Target, a plasmid stabilization system protein from Saprospirales (possibly one domain of it): MAGKKVEWTANALAMVSDIYDYLEDQAGDDVASDYIDTLLEYGNSLDEKSEHFSFCRHPKLQEKGYRCAQFRKTYVVIYKENALKVSILAVIHVKRSPEIFGDI
Binder, a nanobody, as the starting design: QVQLVESGGGLVQAGGSLRLSCAASGYLDDVFLLGWYRQAPGKERELVAGIDVDSGTIYYADSVKGRFTISRDNAKNTVYLQMNSLKPEDTAVYYCAALALEVRPVKYWGQGTQVTVSS

A model of the two together, with the target as the first chain:
Amino acid sequence: MAGKKVEWTANALAMVSDIYDYLEDQAGDDVASDYIDTLLEYGNSLDEKSEHFSFCRHPKLQEKGYRCAQFRKTYVVIYKENALKVSILAVIHVKRSPEIFGDI
Amino acid sequence: QVQLVESGGGLVQAGGSLRLSCAASGYLDDVFLLGWYRQAPGKERELVAGIDVDSGTIYYADSVKGRFTISRDNAKNTVYLQMNSLKPEDTAVYYCAALALEVRPVKYWGQGTQVTVSS
């Protein structure tokens, strides 16, 4: 089998849950569920695509060897990977202050 | 800032049709969903139809499926709602809305256009 194991940290899942809660409140379950399913599918596609994305540009994330995959133009999926697995660490709005990236 | 301008409302007999238009302008880069809500007297606003501007996925309220069609002209940033087989229950103020996924999500509203369906 070609794919790596993809794991989402508790922190990353909490961020996804926050996005779901907002969208459900503003536009209902169908809209929120579709958006989140698409985001999760994007992250889970890193099982085969984990080496396709660049290391993050933020110095502290780059130093840690984290990669950044942009989902649409809205969020960045921050992850680390090795030969066996992908760990998704955070899902952060692309326009958030750069300072928060250093704490991941 | 997003500005939304609706047109096309009016009075129509049951079984009739109307077409609503909404011109969107301003900073649209963060807009995720563009569409229509409605508010009948004494009720909360509800999503009638919406388009995910990235995927093109279309959403309808169950009460309008098969009767209403939402479409978008990307070149003009205009969204249309074709309303067929109108019922008195469709009587409401219809609002164009844009849901933007800014750092703090924001929903923008038009001023609304009245649709009245008589028996």
């Amino acid at each position: 089998m070609a794919g790596k194991k993809v794991e989402w940290t508790a922190n990353a899942l909490a961020m996804v849950s926050d996005i779901y809660d907002y969208l459900e409140d503003q536009a209902g379950d169908d809209v929120a569920s579709d958006y989140i399913d698409t985001l999760l599918e994007y992250g889970n596609s890193l099982d085969e695509k984990s080496e396709h994305f660049s290391f993050c540009r933020h110095p502290k994330l780059q130093e840690k060897g984290y990669r950044c995959a942009q989902f649409r133009k809205t969020y960045v999926v921050i992850y680390k990977e090795n030969a066996l697995k992908v760990s998704i660490l955070a899902v952060i709005h692309v326009k958030r202050s750069p300072e928060i990236f250093g704490d991941i | 800032q997003v500005q939304l301008v609706e047109s096309g409302g009016g009075l129509v007999q049951a079984g009739g049709s109307l077409r609503l238009s909404c011109a969107a302008s301003g900073y649209l880069d963060d807009v995720f969903l563009l569409g229509w809500y409605r508010q009948a007297p004494g009720k909360e606003r509800e999503l009638v139809a919406g388009i995910d501007v990235d995927s093109g996925t279309i959403y309808y309220a169950d009460s309008v499926k098969g009767r209403f069609t939402i479409s978008r002209d990307n070149a003009k940033n205009t969204v249309y709602l074709q309303m067929n087989s109108l019922k008195p229950e469709d009587t409401a103020v219809y609002y164009c809305a844009a849901l933007a996924l800014e750092v703090r999500p924001v929903k923008y509203w038009g001023q609304g256009t009245q649709v009245t369906v008589s028996s």

The target's site combines a helical face (Y22, L23, Q26, A27, D30, V31, D34, Y35), strand residues T74, Y75 and H93, and the loop residues R72, K73, K95 and R96. It therefore offers greasy and aromatic surface beside both negative and positive charge. In the starting model, the binder's three CDR loops all reach it: D30 in CDR1 pairs with the target's K95, D52 and D54 in CDR2 pair with R72, and CDR3 lies along the helices and H93. Binder numbering simply counts along the chain.

Structures and effects here are all computed: a prediction model's view of the interface, not a laboratory measurement, decides each answer. Each design below is compared with the reference, the best design so far, which at first is the starting design. Try to answer each question before reading on.

What happens with L to Y at position 101, in the middle of CDR3?
Prediction: the mutation is expected to reduce affinity severely, so the reference stays. L101 sits against the target's Y22, Y35 and T74, while its backbone hydrogen-bonds to H93. The model cannot place Y101 reliably, so no new contacts can be read. Tyrosine's extra bulk and polarity may suit this greasy spot poorly.

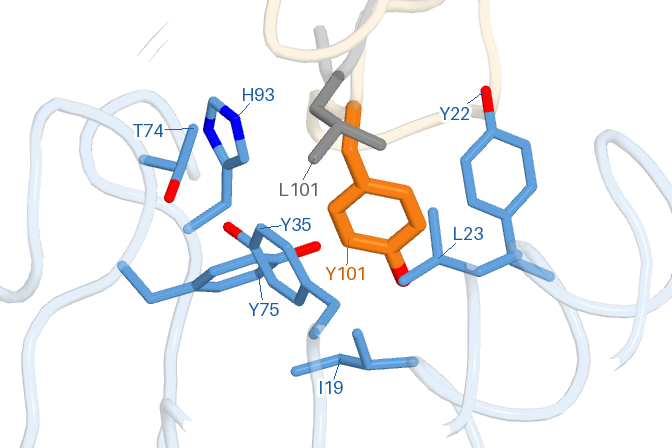
L101Y, old side chain gray and new one orange, with target residues I19, Y22, L23, Y35, T74, Y75 and H93 in blue. Dashes in these pictures mark polar contacts in a single prediction; the discussion ignores those that don't recur across predictions.

Does S to E at position 55, in CDR2, change the interface?
Prediction: harmless, with no real change, and the reference is kept. S55 only grazes the target's R72, whereas E55 lies against it. Meanwhile the neighbouring D54 loses its own packing against R72. One contact seems to replace another, which may be why the added negative charge brings no net gain.

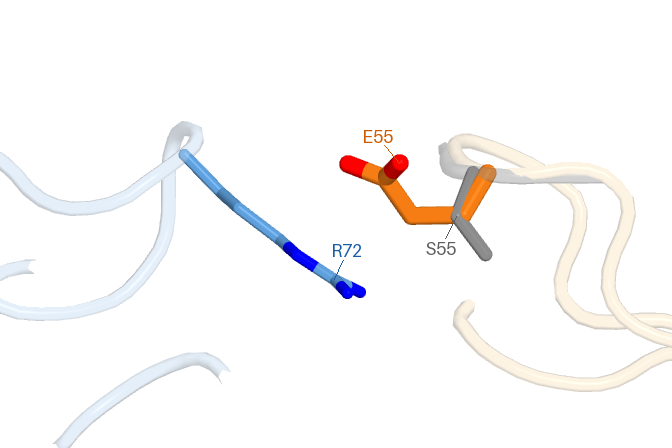
S55E beside the target's R72.

Y59, in CDR2, lies over the target's D30, V31 and D34 and hydrogen-bonds to D34. What does Y to S do there?
Prediction: the modelled interaction gets much weaker, and the mutation is dropped. S59 has no dependable placement, so its contacts stay unknown. Serine is small and has no aromatic ring, so it probably cannot cover the surface that tyrosine covers.

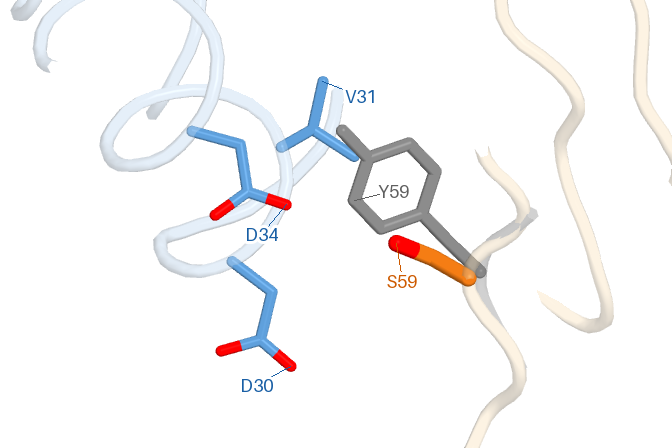
Y59S, laid onto the earlier design's pose, near target residues D30, V31 and D34.

What about L to V at position 33, in CDR1?
Prediction: the effect is negative, and the reference is unchanged. L33 touches the target's A27 only lightly, and V33 makes an equally light contact with V31 instead. The binder's L101 also gains contact with L23, yet this does not rescue the design. Valine's smaller side chain may fill the space less well.

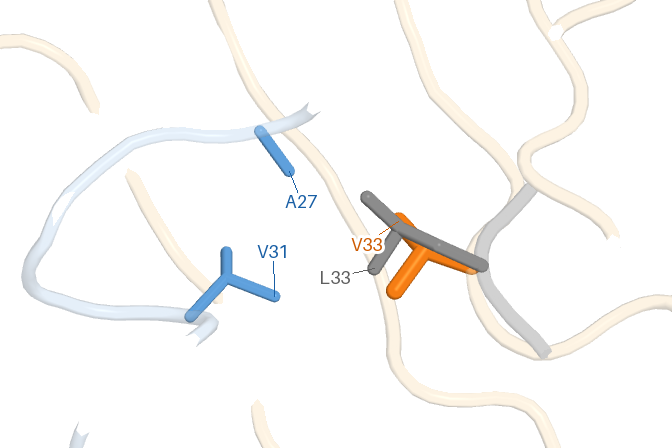
L33V with target residues A27 and V31.

Back at position 59, how does Y to K fare?
Prediction: harmful, and strongly so; Y59 remains. The reference tyrosine covers the target's D30, V31 and D34, but K59 cannot be placed with confidence. A positive charge near two aspartates might sound attractive, yet lysine has no aromatic ring to lay over V31, and that loss may matter more.

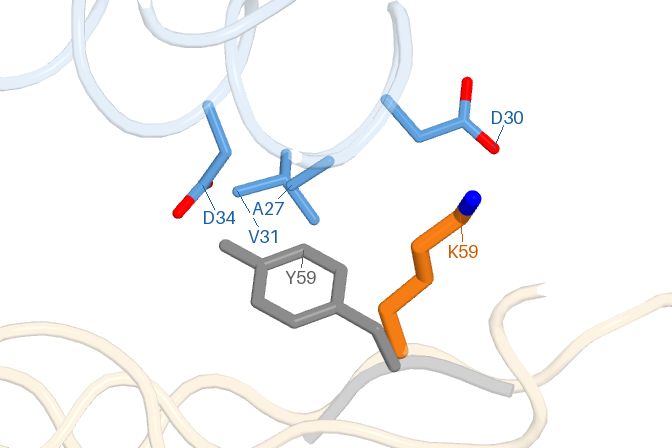
Y59K with target residues A27, D30, V31 and D34.

Would P to M at position 105, in CDR3, serve better against the target's Y22?
Prediction: affinity is expected to fall, so P105 stays. P105 touches only Y22. M105 keeps that contact, adds L23 and Q26, and makes a backbone hydrogen bond to Y22, while the binder's L101 also reaches L23. The contact list grows as the prediction worsens, and the contacts do not explain why.

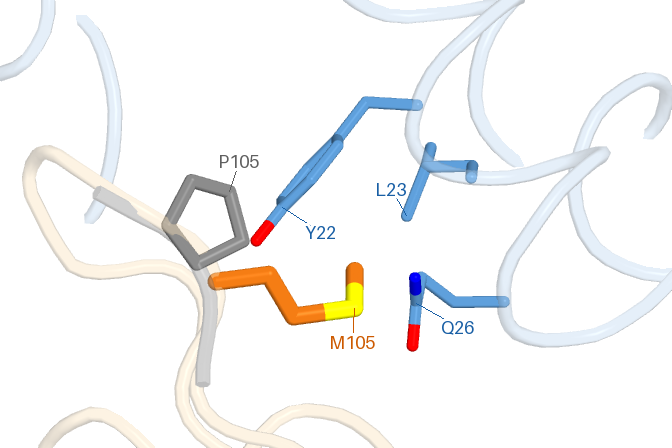
P105M with target residues Y22, L23 and Q26.

What does Y to F at position 59 do, removing only the hydroxyl group?
Prediction: helpful, and F59 is carried forward into a new reference. The ring still covers the target's D30, V31 and D34, but the hydrogen bond to D34 is gone. Elsewhere, the binder's D52 now sits near D34, negative beside negative, and Y27 loses its hydrogen bond to K95. The less polar ring may simply suit V31 better.

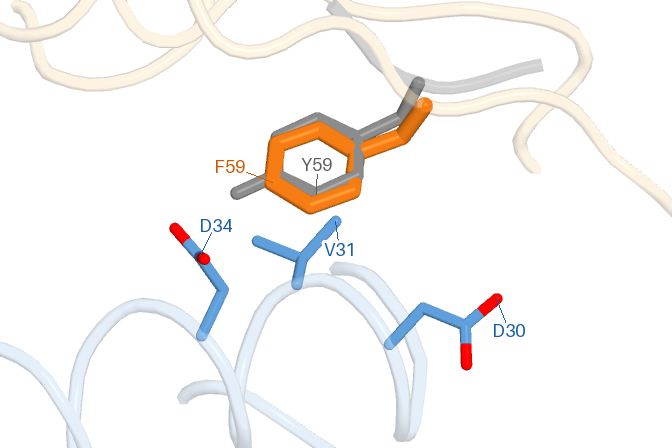
Y59F with target residues D30, V31 and D34.

With F59 in place, does D to Q at position 29, in CDR1, matter?
Prediction: neutral, and D29 is kept. Both side chains make only slight contact with the target's K73. Glutamine removes a negative charge close to a lysine, but with so light a touch there is probably little to lose.

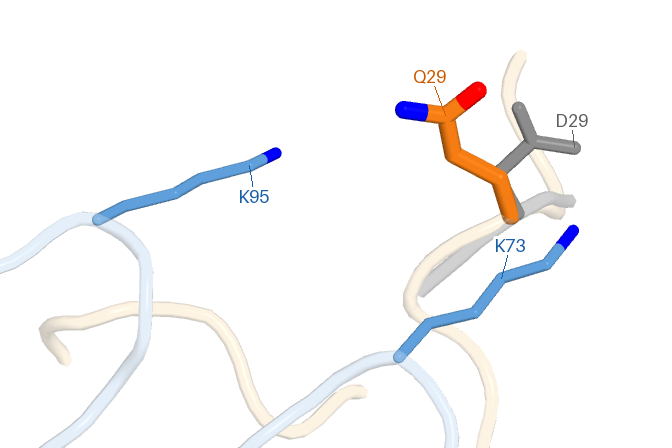
D29Q with target residues K73 and K95.

What follows from K to T at position 107, late in CDR3?
Prediction: the modelled interaction gets stronger, and T107 joins F59 in the reference. K107 hydrogen-bonds to both the side chain and the backbone of the target's Q26, while T107 keeps just one hydrogen bond to Q26. The binder's Y27 regains its bond to K95. A short, uncharged side chain may be enough here, though the contacts do not show why it is better.

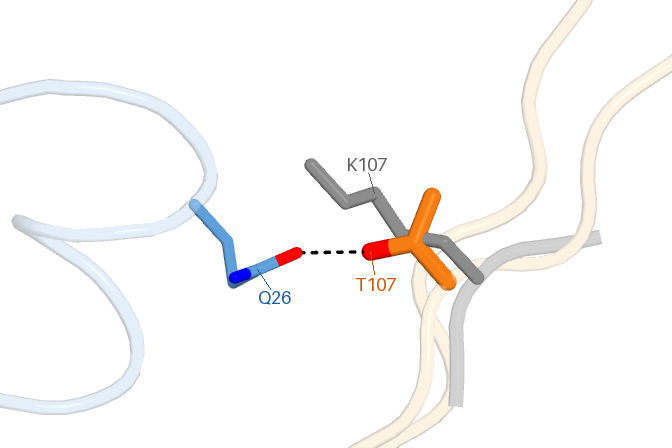
K107T beside the target's Q26.

Can V to I at position 103, in CDR3, make more of the nearby loop?
Prediction: the effect is flat, leaving V103 in the reference. V103 rests against the target's H93 and K95; I103 holds both and also reaches R96. D29 gains a backbone hydrogen bond to K73 as well. The two side chains are similarly greasy, which may be why the slightly larger one changes so little.

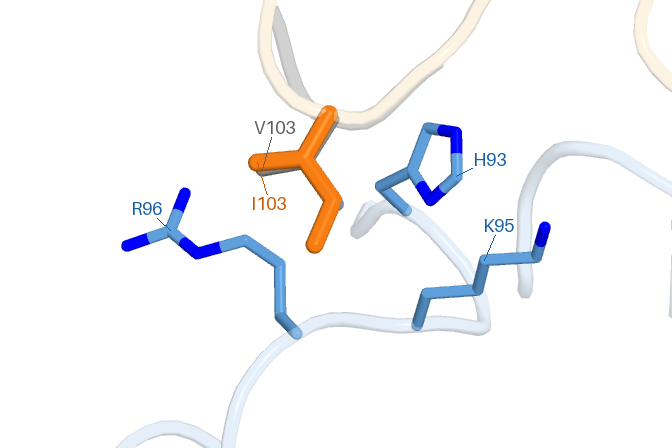
V103I with target residues H93, K95 and R96.

L to Y at position 101 returns, now beside F59 and T107. Is the answer different?
Prediction: it is again expected to reduce affinity greatly, and L101 stays. This time the tyrosine is placed: it touches the target's Y22, T74, Y75 and H93, hydrogen-bonds to Y75, and keeps the backbone bond to H93. However, it gives up Y35, and the binder's Y27, F32 and V103 each lose a contact. The larger side chain may disturb its surroundings.

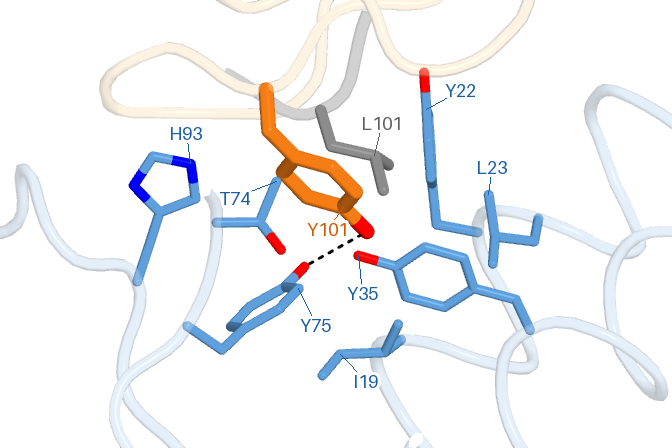
L101Y in the newer reference, with target residues I19, Y22, L23, Y35, T74, Y75 and H93.

What if T to G at position 57, in CDR2, strips away the side chain?
Prediction: harmless; T57 is retained. The threonine only skims the target's D34, and G57 has no steady contact at all. The binder's L47 gains a contact with A27. So little is touched at position 57 that losing it probably costs little.

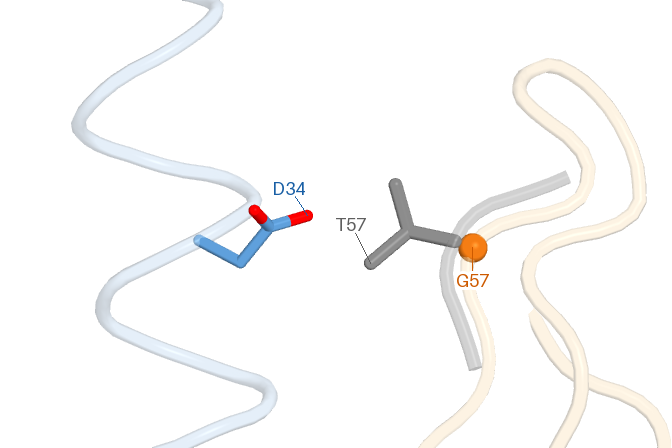
T57G near the target's D34.

At position 103, how does V to H compare?
Prediction: the effect is negative, and V103 stays. The valine's contacts with the target's H93 and K95 disappear, replaced by one with R96, and the binder's L33 loses its hold on V31. Histidine is more polar than valine, which may suit this spot less.

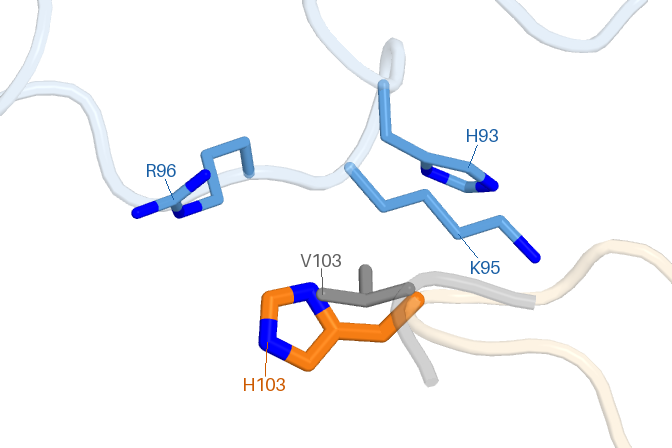
V103H with target residues H93, K95 and R96.

Y27, in CDR1, hydrogen-bonds to the target's K95. What does Y to K do?
Prediction: no meaningful change, so Y27 remains. The bond is lost and K27 places a positive charge near the positive K95, which looks unfavourable on paper. L47 gains contact with A27. The model apparently gives this edge position little weight.

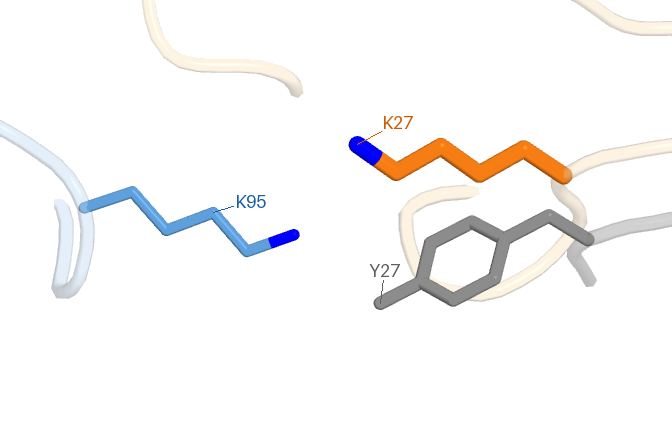
Y27K beside the target's K95.

F32, in CDR1, lies against the target's L23, V31 and Y35. What happens with F to S?
Prediction: harmless, perhaps surprisingly, and F32 is kept. S32 has only a faint contact with Y35, so most of the aromatic packing is gone, while L47 again gains A27. The contacts alone do not explain why so large a loss goes unpunished.

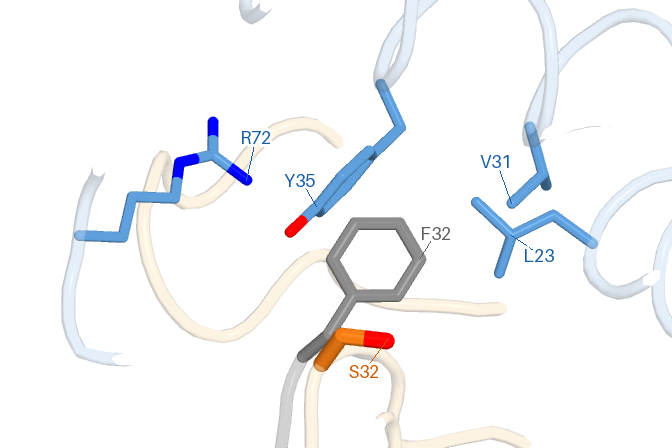
F32S with target residues L23, V31, Y35 and R72.

Could F to M at position 59 replace the ring with a flexible greasy chain?
Prediction: harmful, by a wide margin; F59 holds its place. M59 still touches the target's V31 and D34 but loses D30. Contacts with Q26 from the binder's Y37 and L99 vanish too. Methionine is greasy but not aromatic, which hints that the ring itself matters.

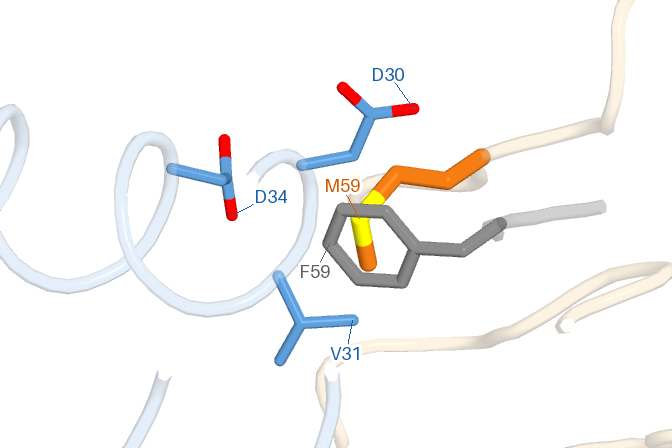
F59M with target residues D30, V31 and D34.

Is Y to W at position 27 any different from the lysine tried there?
Prediction: the effect is again neutral, and the reference is unchanged. W27 gives up the hydrogen bond to the target's K95 and keeps only a slight contact. Both replacements lose that bond at no predicted cost, so it is probably not essential.

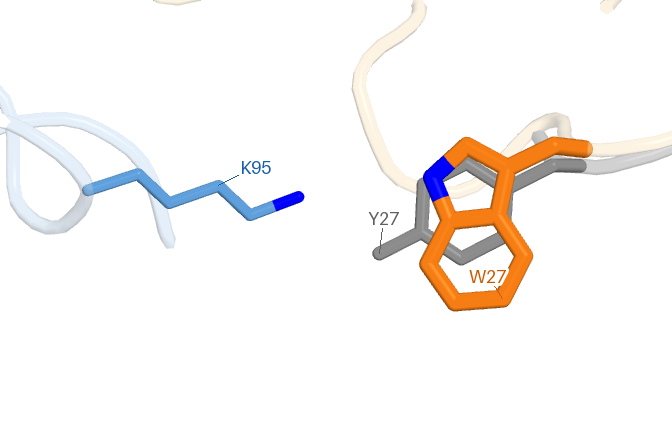
Y27W beside the target's K95.

L to V at position 33 also returns in the newer reference. What now?
Prediction: affinity is expected to drop, as before, so L33 stays. Here L33 sits firmly against the target's V31, and V33 touches it only lightly. The shorter side chain probably leaves this greasy contact underfilled.

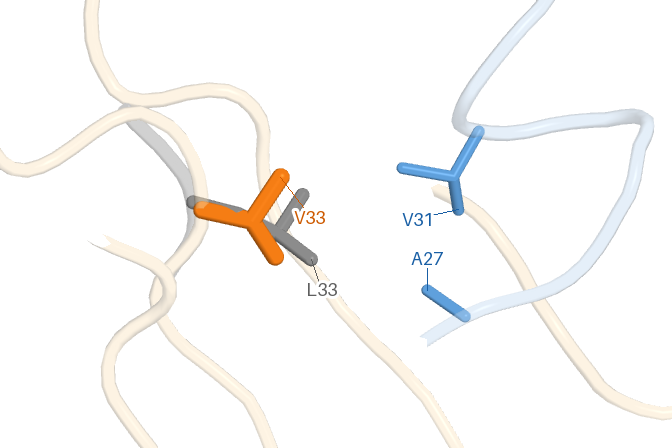
L33V in the newer reference, with target residues A27 and V31.

Finally, what does L to I at position 99, in CDR3, do?
Prediction: positive, and I99 is carried forward. L99 rests against the target's Q26, whereas I99 spreads light contacts over Y22, L23, Q26 and A27. L47 also gains A27, but that contact appears in neutral designs too, so it is weak evidence. The contacts leave the gain largely unexplained.

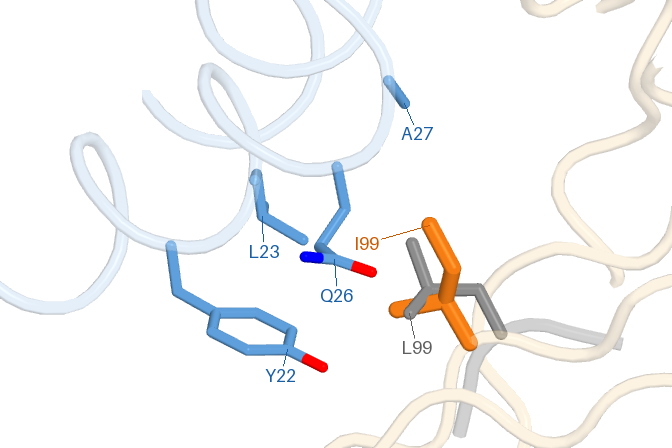
L99I with target residues Y22, L23, Q26 and A27.

The overall best design carries Y59F, K107T and L99I, and is expected to bind far better than the start: QVQLVESGGGLVQAGGSLRLSCAASGYLDDVFLLGWYRQAPGKERELVAGIDVDSGTIFYADSVKGRFTISRDNAKNTVYLQMNSLKPEDTAVYYCAAIALEVRPVTYWGQGTQVTVSS

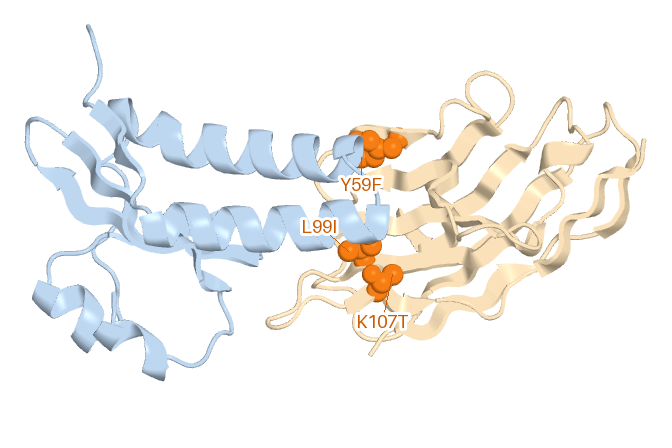
The whole final complex, target pale blue and binder pale orange, with the changed side chains as orange spheres.

What does this target want from a binder? The predictions favor a flat aromatic ring at position 59, over the target's D30, V31 and D34. Phenylalanine does better than tyrosine, while serine, lysine and methionine all fail badly, so avoid small, charged or non-aromatic side chains there. Keep leucine at 101, against Y35 and T74; tyrosine is strongly disfavoured in both settings. Keep leucine at 33 as well, since valine is worse twice. At 103, near H93 and K95, a branched greasy side chain works, valine or isoleucine alike, but histidine does not.

Around Q26, threonine at 107 and isoleucine at 99 are each predicted to help, though the reasons remain unclear. Proline at 105 is better than methionine, the only alternative tried. Positions 27, 29, 32, 55 and 57 tolerate the changes tested, so they offer room for other needs. The binder's D30, paired with K95, and its D52 and D54, paired with R72, persist in the final model. Matching the target's positive loops with acids is sensible chemistry, but none of these three was mutated, so their importance is untested.

The broader lesson is that a longer contact list is not a better design: methionine at 105 and tyrosine at 101 both gain contacts and are still predicted to be harmful. Favor side chains that fit the greasy helix face, and treat every preference here as a prediction awaiting experiment.